Student: The target is the head decoration protein from Desulfarculus sp.

Target sequence: MSFDLTETKSIFFNPDELATAVVLWPGTPQERTINAIWREAAHTASLGQAQVDAGKPAILCHPSDLEGVKAGQGSTPLTIPANPRLLVPGGNYTVARNQPDGSGFRLLYLHEARP

Starting binder sequence: SLKKKIIKELEELQDDLAKEIFSGKKKARKVLKKYRKAFDKGEDIAILRKYVKQIEKYYDEMFALHKLSQNASEEIKALQ

Computed backbone of the complex, before any changes:
Amino acid sequence: MSFDLTETKSIFFNPDELATAVVLWPGTPQERTINAIWREAAHTASLGQAQVDAGKPAILCHPSDLEGVKAGQGSTPLTIPANPRLLVPGGNYTVARNQPDGSGFRLLYLHEARP
Amino acid sequence: SLKKKIIKELEELQDDLAKEIFSGKKKARKVLKKYRKAFDKGEDIAILRKYVKQIEKYYDEMFALHKLSQNASEEIKALQ
């Protein structure tokens, strides 16, 4: 039996394990928190992404968490609280690109934004 | 029927893949415990990064296993 949607979130995006909080549309009525996996810039550079997105930080996300999320024009703002116990530095970002990761999840490359 | 036998074999594969994913989670949790202790002791950043990379490697393996399970689901759907 394959995992259902709820199971895949708890298995792969567990905040007690590798996932960290990400706040979409911070400070707005649309604000919501999701659990995603932080990918530092050095990790994304090693993926062979030599184009625009090479060396950008990213978050790996469950697709069910991304309703309404836009990249590029009108891009979704987000804040990542620092999470030192996972070496997540935190920061303010906008979504630069949303691409499949090959396993059914979404890799969101991030532009750094000002606080 | 042949379709039912193939579907049963694909479902059994998915069960085995699920077991491997949970085994990977167990391994990742063990490394995470070591990481948290090292972090609390103030170990060097290079050591901490190595632990995080190990956890990420286990998760990447789990993602690959999940992909195989999704492929099996697509095959089952195509047979029905």
């Amino acid at each position: 039996m394959s995992f259902d949607l709820t199971e895949t979130k708890s298995i792969f995006f567990n905040p007690d394990e590798l996932a960290t909080a990400v706040v979409l549309w911070p400070g707005t009525p649309q604000e919501r928190t999701i659990n995603a996996i932080w990918r530092e810039a050095a990790h994304t550079a090693s993926l062979g992404q030599a184009q625009v997105d090479a060396g950008k930080p990213a978050i790996l996300c469950h697709p069910s968490d991304l309703e309404g999320v836009k990249a590029g024009q009108g891009s979704t703002p987000l804040t990542i609280p620092a999470n030192p116990r996972l070496l997540v530095p935190g920061g303010n970002y906008t979504v630069a690109r949303n691409q499949p990761d090959g396993s059914g999840f979404r890799l969101l490359y991030l532009h750094e934004a000002r606080p | 029927s042949l379709k039912k036998k193939i579907i049963k074999e694909l479902e059994e594969l998915q069960d085995d893949l699920a077991k491997e994913i949970f085994s990977g989670k167990k391994k990742a949790r063990k490394v995470l415990k070591k990481y948290r202790k090292a972090f609390d002791k103030g170990e060097d950043i290079a050591i901490l990064r190595k632990y995080v990379k190990q956890i990420e490697k286990y998760y990447d393996e789990m993602f690959a296993l999940h992909k195989l399970s999704q492929n099996a689901s697509e095959e089952i759907k195509a047979l029905q």

Tutor: Every structure and binding verdict here is a computed prediction, not a measurement.

Student: Is binding impaired by the binder mutations Lys25His, Arg29Lys, Arg36Met and Arg49Tyr?

Tutor: Yes, it's predicted to be severely impaired. Binder positions 25 and 29, in the first helix, lose their salt bridges to target Glu17. Position 36 loses a hydrogen bond to the target's Asp16 backbone, and bridges to target Glu40 and Arg85 also disappear. Losing so much charge pairing probably hurts. The starting design remains the current lead.

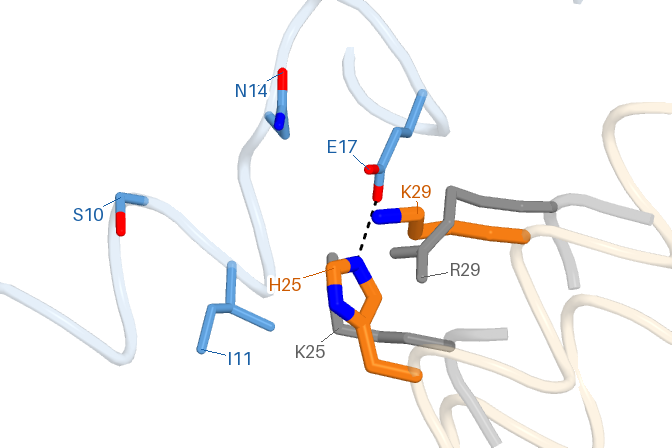
Lys25His and Arg29Lys near target Ile11 and Glu17, with old side chains gray, new ones orange and target residues blue. Dashes in these pictures mark polar contacts in a single prediction; the text goes by what most predictions agree on, which may be fewer bonds.

Student: Choose one label for Lys25Ala, Leu32Lys, Phe39Trp and His66Met: beneficial, detrimental, or neutral.

Tutor: Strongly detrimental, by prediction. The original residues touch target Ile11, Phe12, Glu17, Pro84, Arg85 and Phe105. The variant can't be placed reliably on the target, so there are no new contacts to compare.

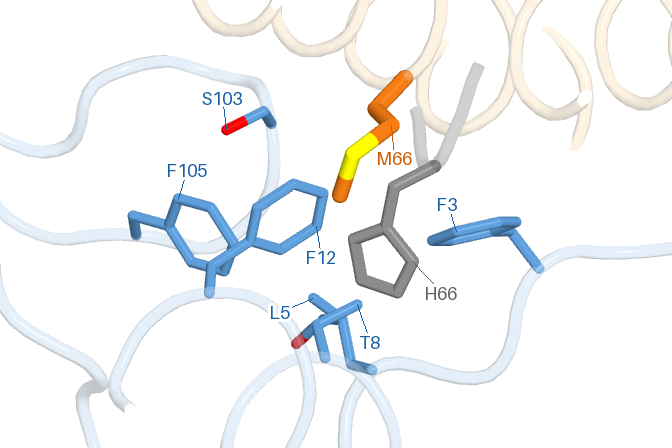
His66Met near target Phe12 and Phe105.

Student: Would you keep or drop the variant with Ile21Val, Arg36His, Arg49His and Gln70Arg?

Tutor: Either way; predicted binding hardly shifts, so the current lead stays. Binder Val21 still meets target Phe3 and Phe12, the histidines hydrogen-bond to target Arg85 and Glu40, and binder Lys53 takes over the Glu40 salt bridge. These replacements may offset the losses.

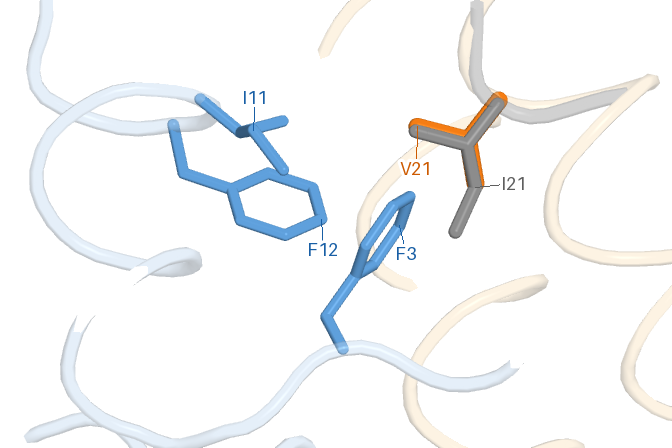
Ile21Val beside target Phe3, Ile11 and Phe12.

Student: Is binding impaired by Lys25Asn with Met62Phe?

Tutor: Yes, heavily, in the prediction, and no dependable binding arrangement emerges. Asparagine lacks the charge that pairs with target Glu17, while phenylalanine adds bulk where methionine meets target Phe12. Either could be responsible.

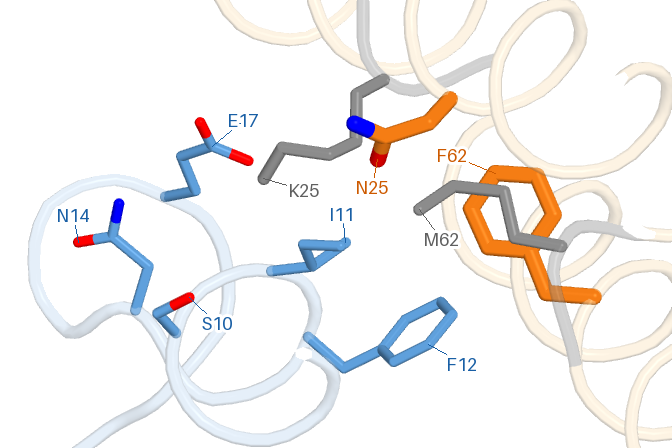
Lys25Asn and Met62Phe near target Ile11, Phe12 and Glu17.

Student: Which label fits Gln14Asn with Leu32Arg: beneficial, detrimental, or neutral?

Tutor: Detrimental, as modelled. Binder Asn14 no longer touches target Ser2. Binder position 32 trades contact with target Glu17 for a hydrogen bond to the Asp16 backbone, but binder Arg36 loses its own bond there, so that apparent gain may be only an exchange.

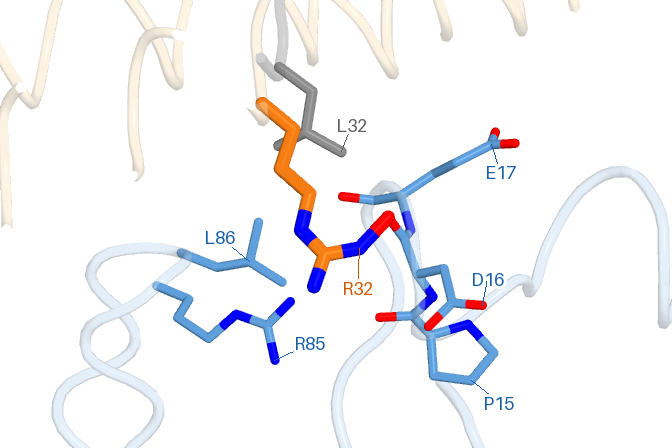
Leu32Arg near target Asp16, Glu17 and Arg85.

Student: Would you keep or drop Lys25Thr, Phe39Trp, His66Glu and Ser73Glu?

Tutor: Drop them; predicted binding suffers greatly, with no trustworthy complex to inspect. Every variant replacing binder Lys25 has fared badly, suggesting that its bonds to target Glu17 and the Ile11 backbone matter, although it never changes alone.

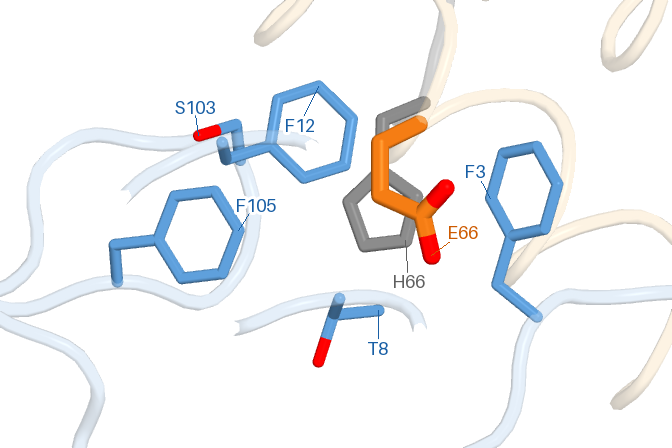
His66Glu near target Phe12 and Phe105, with the variant laid onto the earlier design's pose.

Student: Do Val52Leu and Met62Trp, in the second helix, impair binding?

Tutor: Yes, the predicted loss is large. They retain contact with target Leu87 and Phe12, respectively, but binder Ala18, Ile21 and Phe22 lose contacts with target Phe3 or Phe12. The added bulk may push the first helix away from these rings.

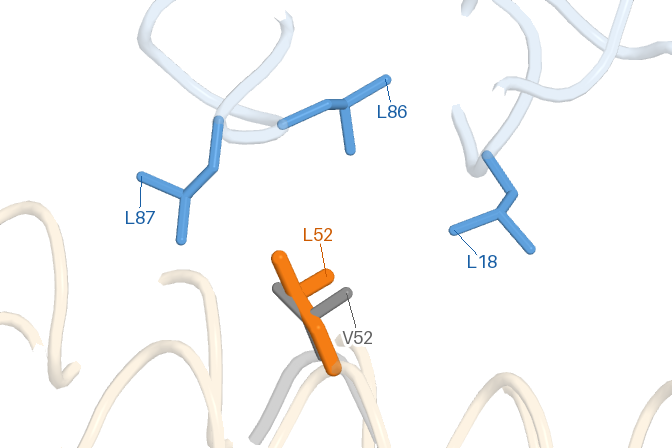
Val52Leu beside target Leu18, Leu86 and Leu87.

Student: Are Lys25Asn, Asp40Gln, Ile45Met and Phe63Trp together beneficial, detrimental, or neutral?

Tutor: Very detrimental, by prediction. They remove the charges that pair with target Glu17 and Arg85 and enlarge the ring against target Phe12, Leu60 and Phe105. Without a reliable model of the complex, the cause remains uncertain.

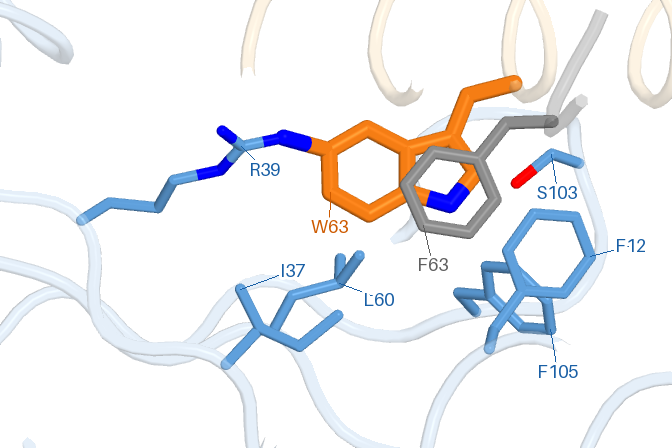
Phe63Trp near target Phe12, Leu60 and Phe105.

Student: Would you keep or drop Phe39Leu, Asp40His, Arg49Asn and Gln70Lys?

Tutor: Drop them; modelled binding falls sharply. Binder positions 39 and 40 let go of target Pro84 and Arg85, losing both packing and a salt bridge. New contacts, including binder Lys70 against target Ser103 and Gly104, apparently can't compensate.

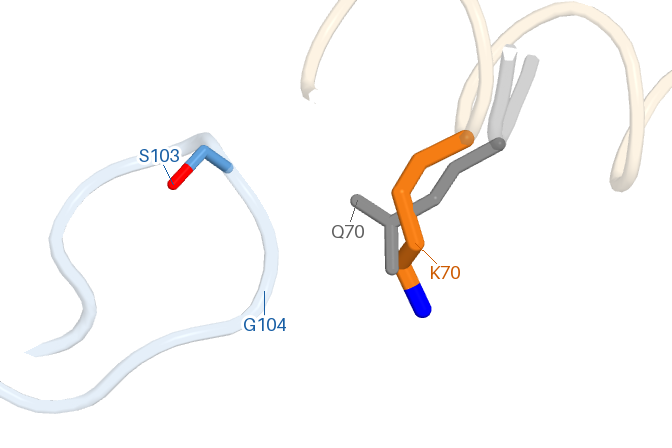
Gln70Lys beside target Ser103 and Gly104.

Student: Is binding impaired by Val52Arg with Phe63Tyr?

Tutor: Not at all; it's predicted to be enhanced, and this becomes the current lead. Where valine touched target Leu87, binder Arg52 lies against target Leu18 and hydrogen-bonds to the backbones of Trp38 and Leu86. Arginine suits such a spot, with a long stem for packing and a tip that donates hydrogen bonds. Binder Tyr63 keeps phenylalanine's partners, but neither mutation is tested alone.

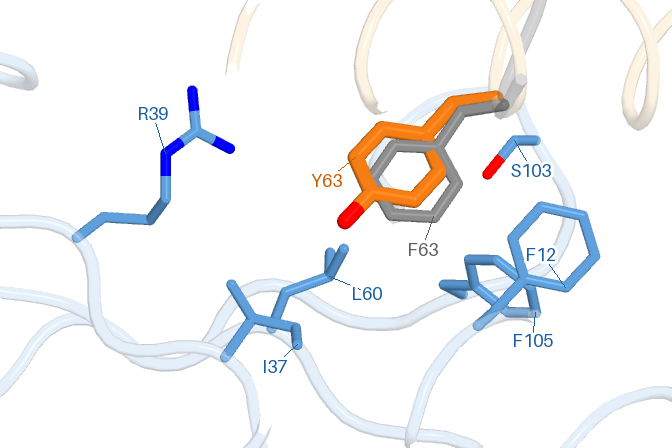
Phe63Tyr among target Phe12, Leu60 and Phe105.

Student: Choose a label for Tyr63Leu, Lys67Gly and Ser69Asp: beneficial, detrimental, or neutral.

Tutor: Beneficial, in the prediction, so all three join the current lead. Binder Leu63 keeps the hydrophobic contacts and adds target Ser103. Binder Gly67 replaces lysine's packing against target Gly102 and Ser103 with a backbone-to-backbone hydrogen bond to Ser103. Smaller side chains may let this loop approach more closely. Position 69 still only grazes the target.

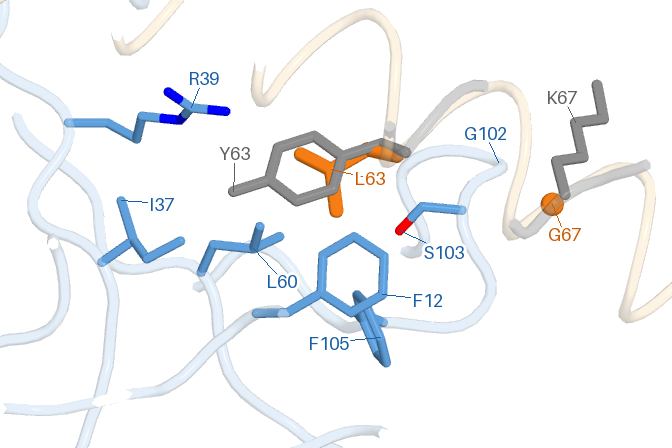
Tyr63Leu and Lys67Gly near target Phe12, Gly102, Ser103 and Phe105.

Student: Would you keep or drop Asp60Gln with Gly67Phe?

Tutor: Drop them; expected binding suffers badly. Binder position 60 loses its salt bridge to target Arg39, and position 67 loses its bond to target Ser103 without finding a stable partner for the ring. Both losses could contribute.

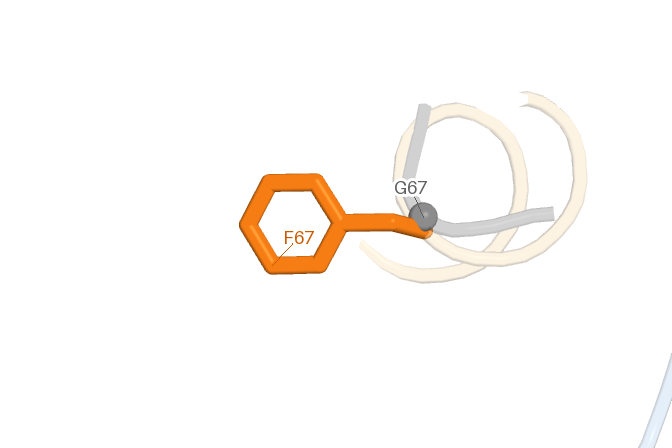
Gly67Phe, with the old binder laid onto the new pose and no target residue close enough to draw.

Student: Is binding impaired by Tyr35Arg, Leu48Gln, His66Arg and Gly67Arg?

Tutor: Yes, impaired, as computed. Binder Arg35 loses contact with target Leu87, Arg66 loses target Phe3 and Phe105, and Arg67 loses the backbone bond to target Ser103. Arginine seems a poor substitute for rings against these hydrophobic residues.

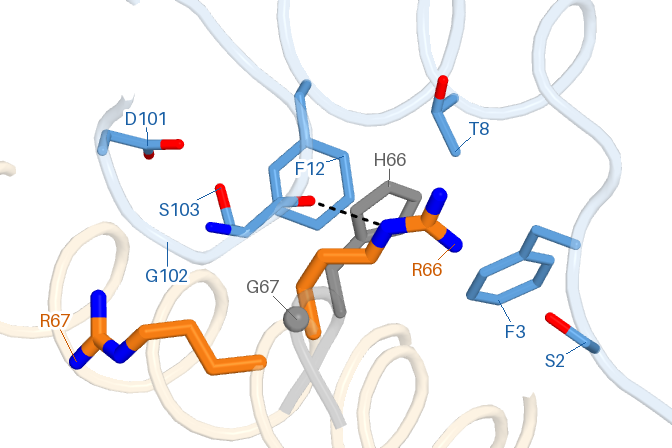
His66Arg and Gly67Arg near target Phe3, Phe12, Gly102 and Ser103.

Student: Is Phe39Leu with Glu56Asp beneficial, detrimental, or neutral?

Tutor: Neutral, by prediction, so the current lead stands. Binder Leu39 keeps target Arg85 but loses Pro84, while binder Asp56 gains a salt bridge to target Arg39 and contact with His43. Gains and losses may cancel.

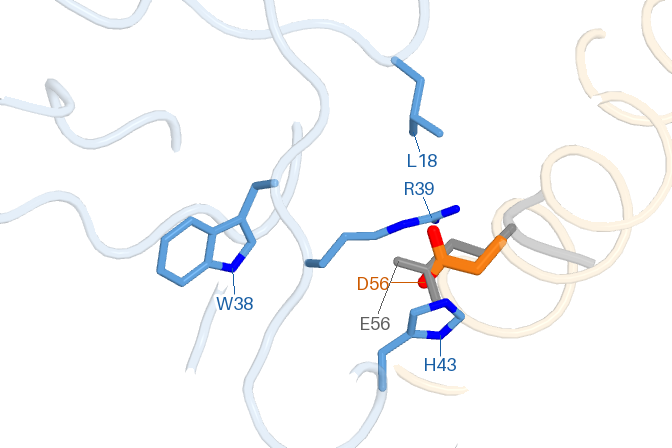
Glu56Asp near target Arg39 and His43.

Student: Would you keep or drop Arg29Tyr with Asp69Arg?

Tutor: Drop them; predicted binding suffers. Binder Tyr29 touches target Glu17 but cannot form arginine's salt bridge. Binder Arg69 reaches target Phe3, yet hydrogen bonds to the target's Ser10 and Ser103 backbones are lost elsewhere. The extra packing apparently doesn't repay those polar losses.

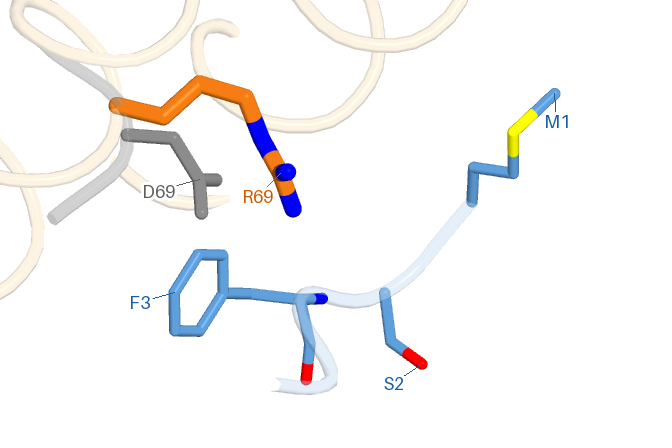
Asp69Arg beside target Met1, Ser2 and Phe3.

Student: Is binding impaired by Gln14Leu, Phe22Tyr and Glu56Gln?

Tutor: No, it's predicted to be preserved, and the current lead is unchanged. Binder Tyr22 keeps target Phe3 and Ile11 and adds a hydrogen bond to Glu7. Binder Gln56 meets target His43, while Leu14 loses target Met1. New hydrogen bonds may bring little when they merely replace bonds to water.

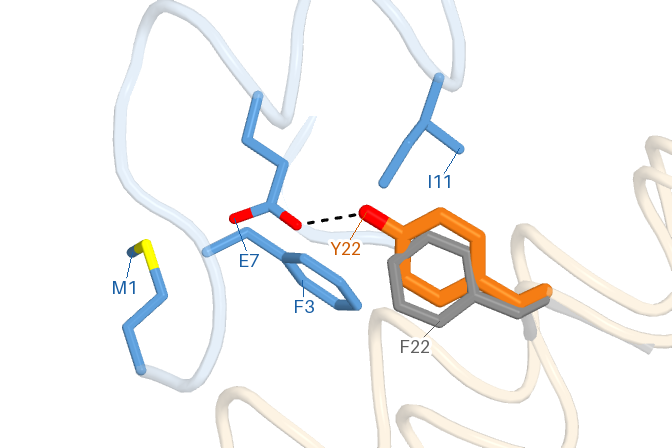
Phe22Tyr near target Phe3, Glu7 and Ile11.

Student: Choose one label for Ala18Ile, Tyr35Phe, Arg49Leu and Tyr59Gly: beneficial, detrimental, or neutral.

Tutor: Strongly detrimental, as modelled. Binder Tyr59 rests against target Phe12, Leu18 and Ile37 and hydrogen-bonds to Glu17. Glycine gives up nearly all of that and may loosen the helix. Binder Arg52 also loses its bonds to the target backbone. Those are plausible causes, though the mutations aren't separated.

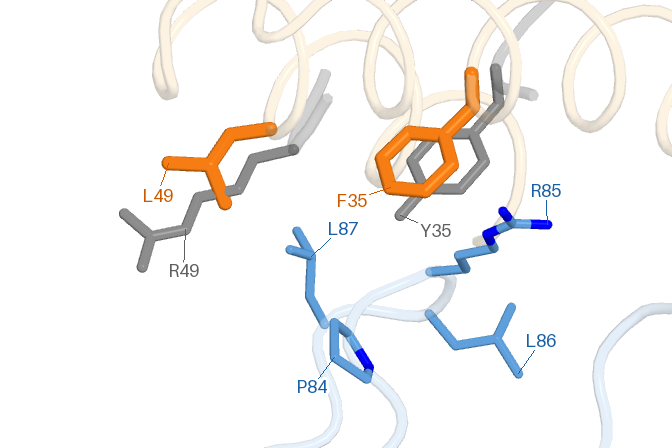
Tyr35Phe and Arg49Leu near target Arg85 and Leu87.

Student: Would you keep or drop Phe22Leu, Tyr35Leu, Phe39His and Ile55Val?

Tutor: Keep them; predicted binding improves, making this the current lead. Binder Leu35 shifts from target Arg85 and Leu87 to Leu86, while the other three keep their partners with smaller side chains. Binder Ile21 regains target Phe12, although Gly67 loses its bond to target Ser103. Less bulk may allow a better overall fit.

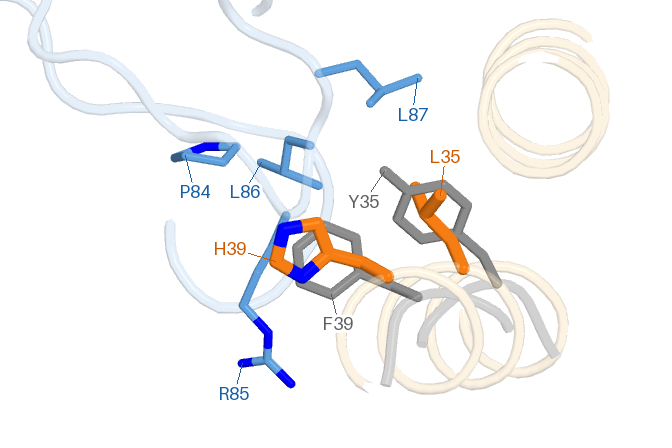
Tyr35Leu and Phe39His beside target Pro84, Arg85, Leu86 and Leu87.

Student: Which design is best overall?

Tutor: That one, with a confidently modelled interface and far better predicted binding than the start. It carries Phe22Leu, Tyr35Leu, Phe39His, Val52Arg, Ile55Val, Phe63Leu, Lys67Gly and Ser69Asp.

Final sequence: SLKKKIIKELEELQDDLAKEILSGKKKARKVLKKLRKAHDKGEDIAILRKYRKQVEKYYDEMLALHGLDQNASEEIKALQ

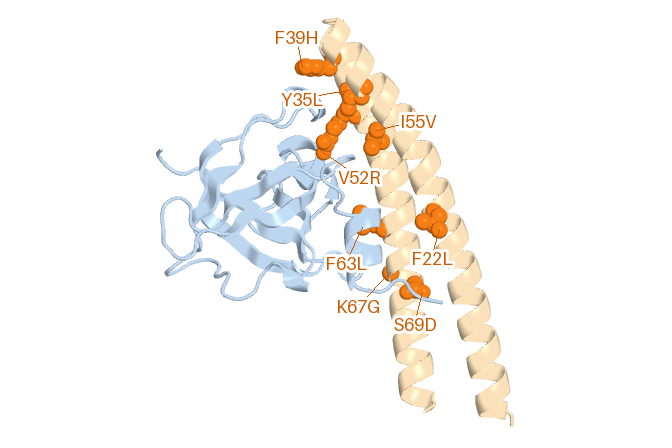
The final complex, with the target pale blue, the binder pale orange and side chains that differ from the start as orange spheres.

Student: What does this target want from a binder?

Tutor: The predictions favor moderately sized hydrophobic residues at binder positions 21, 22, 62 and 63, covering target Phe3, Ile11, Phe12, Leu60 and Phe105, supported by binder Tyr59 and His66. Binder Leu35 and Val55 suit target Leu86 and Leu18. Around this packing, they favor binder Lys25 and Arg29 facing target Glu17, aspartates at 40 and 60 facing target Arg85 and Arg39, arginine at 52 reaching the target backbone, and glycine at 67 beside the target's Ser103 loop.

They argue against removing those charge pairs, stripping the side chain from binder position 59, or putting large rings at 62 or 67. Because the mutations always come in groups, each single-position preference remains an inference.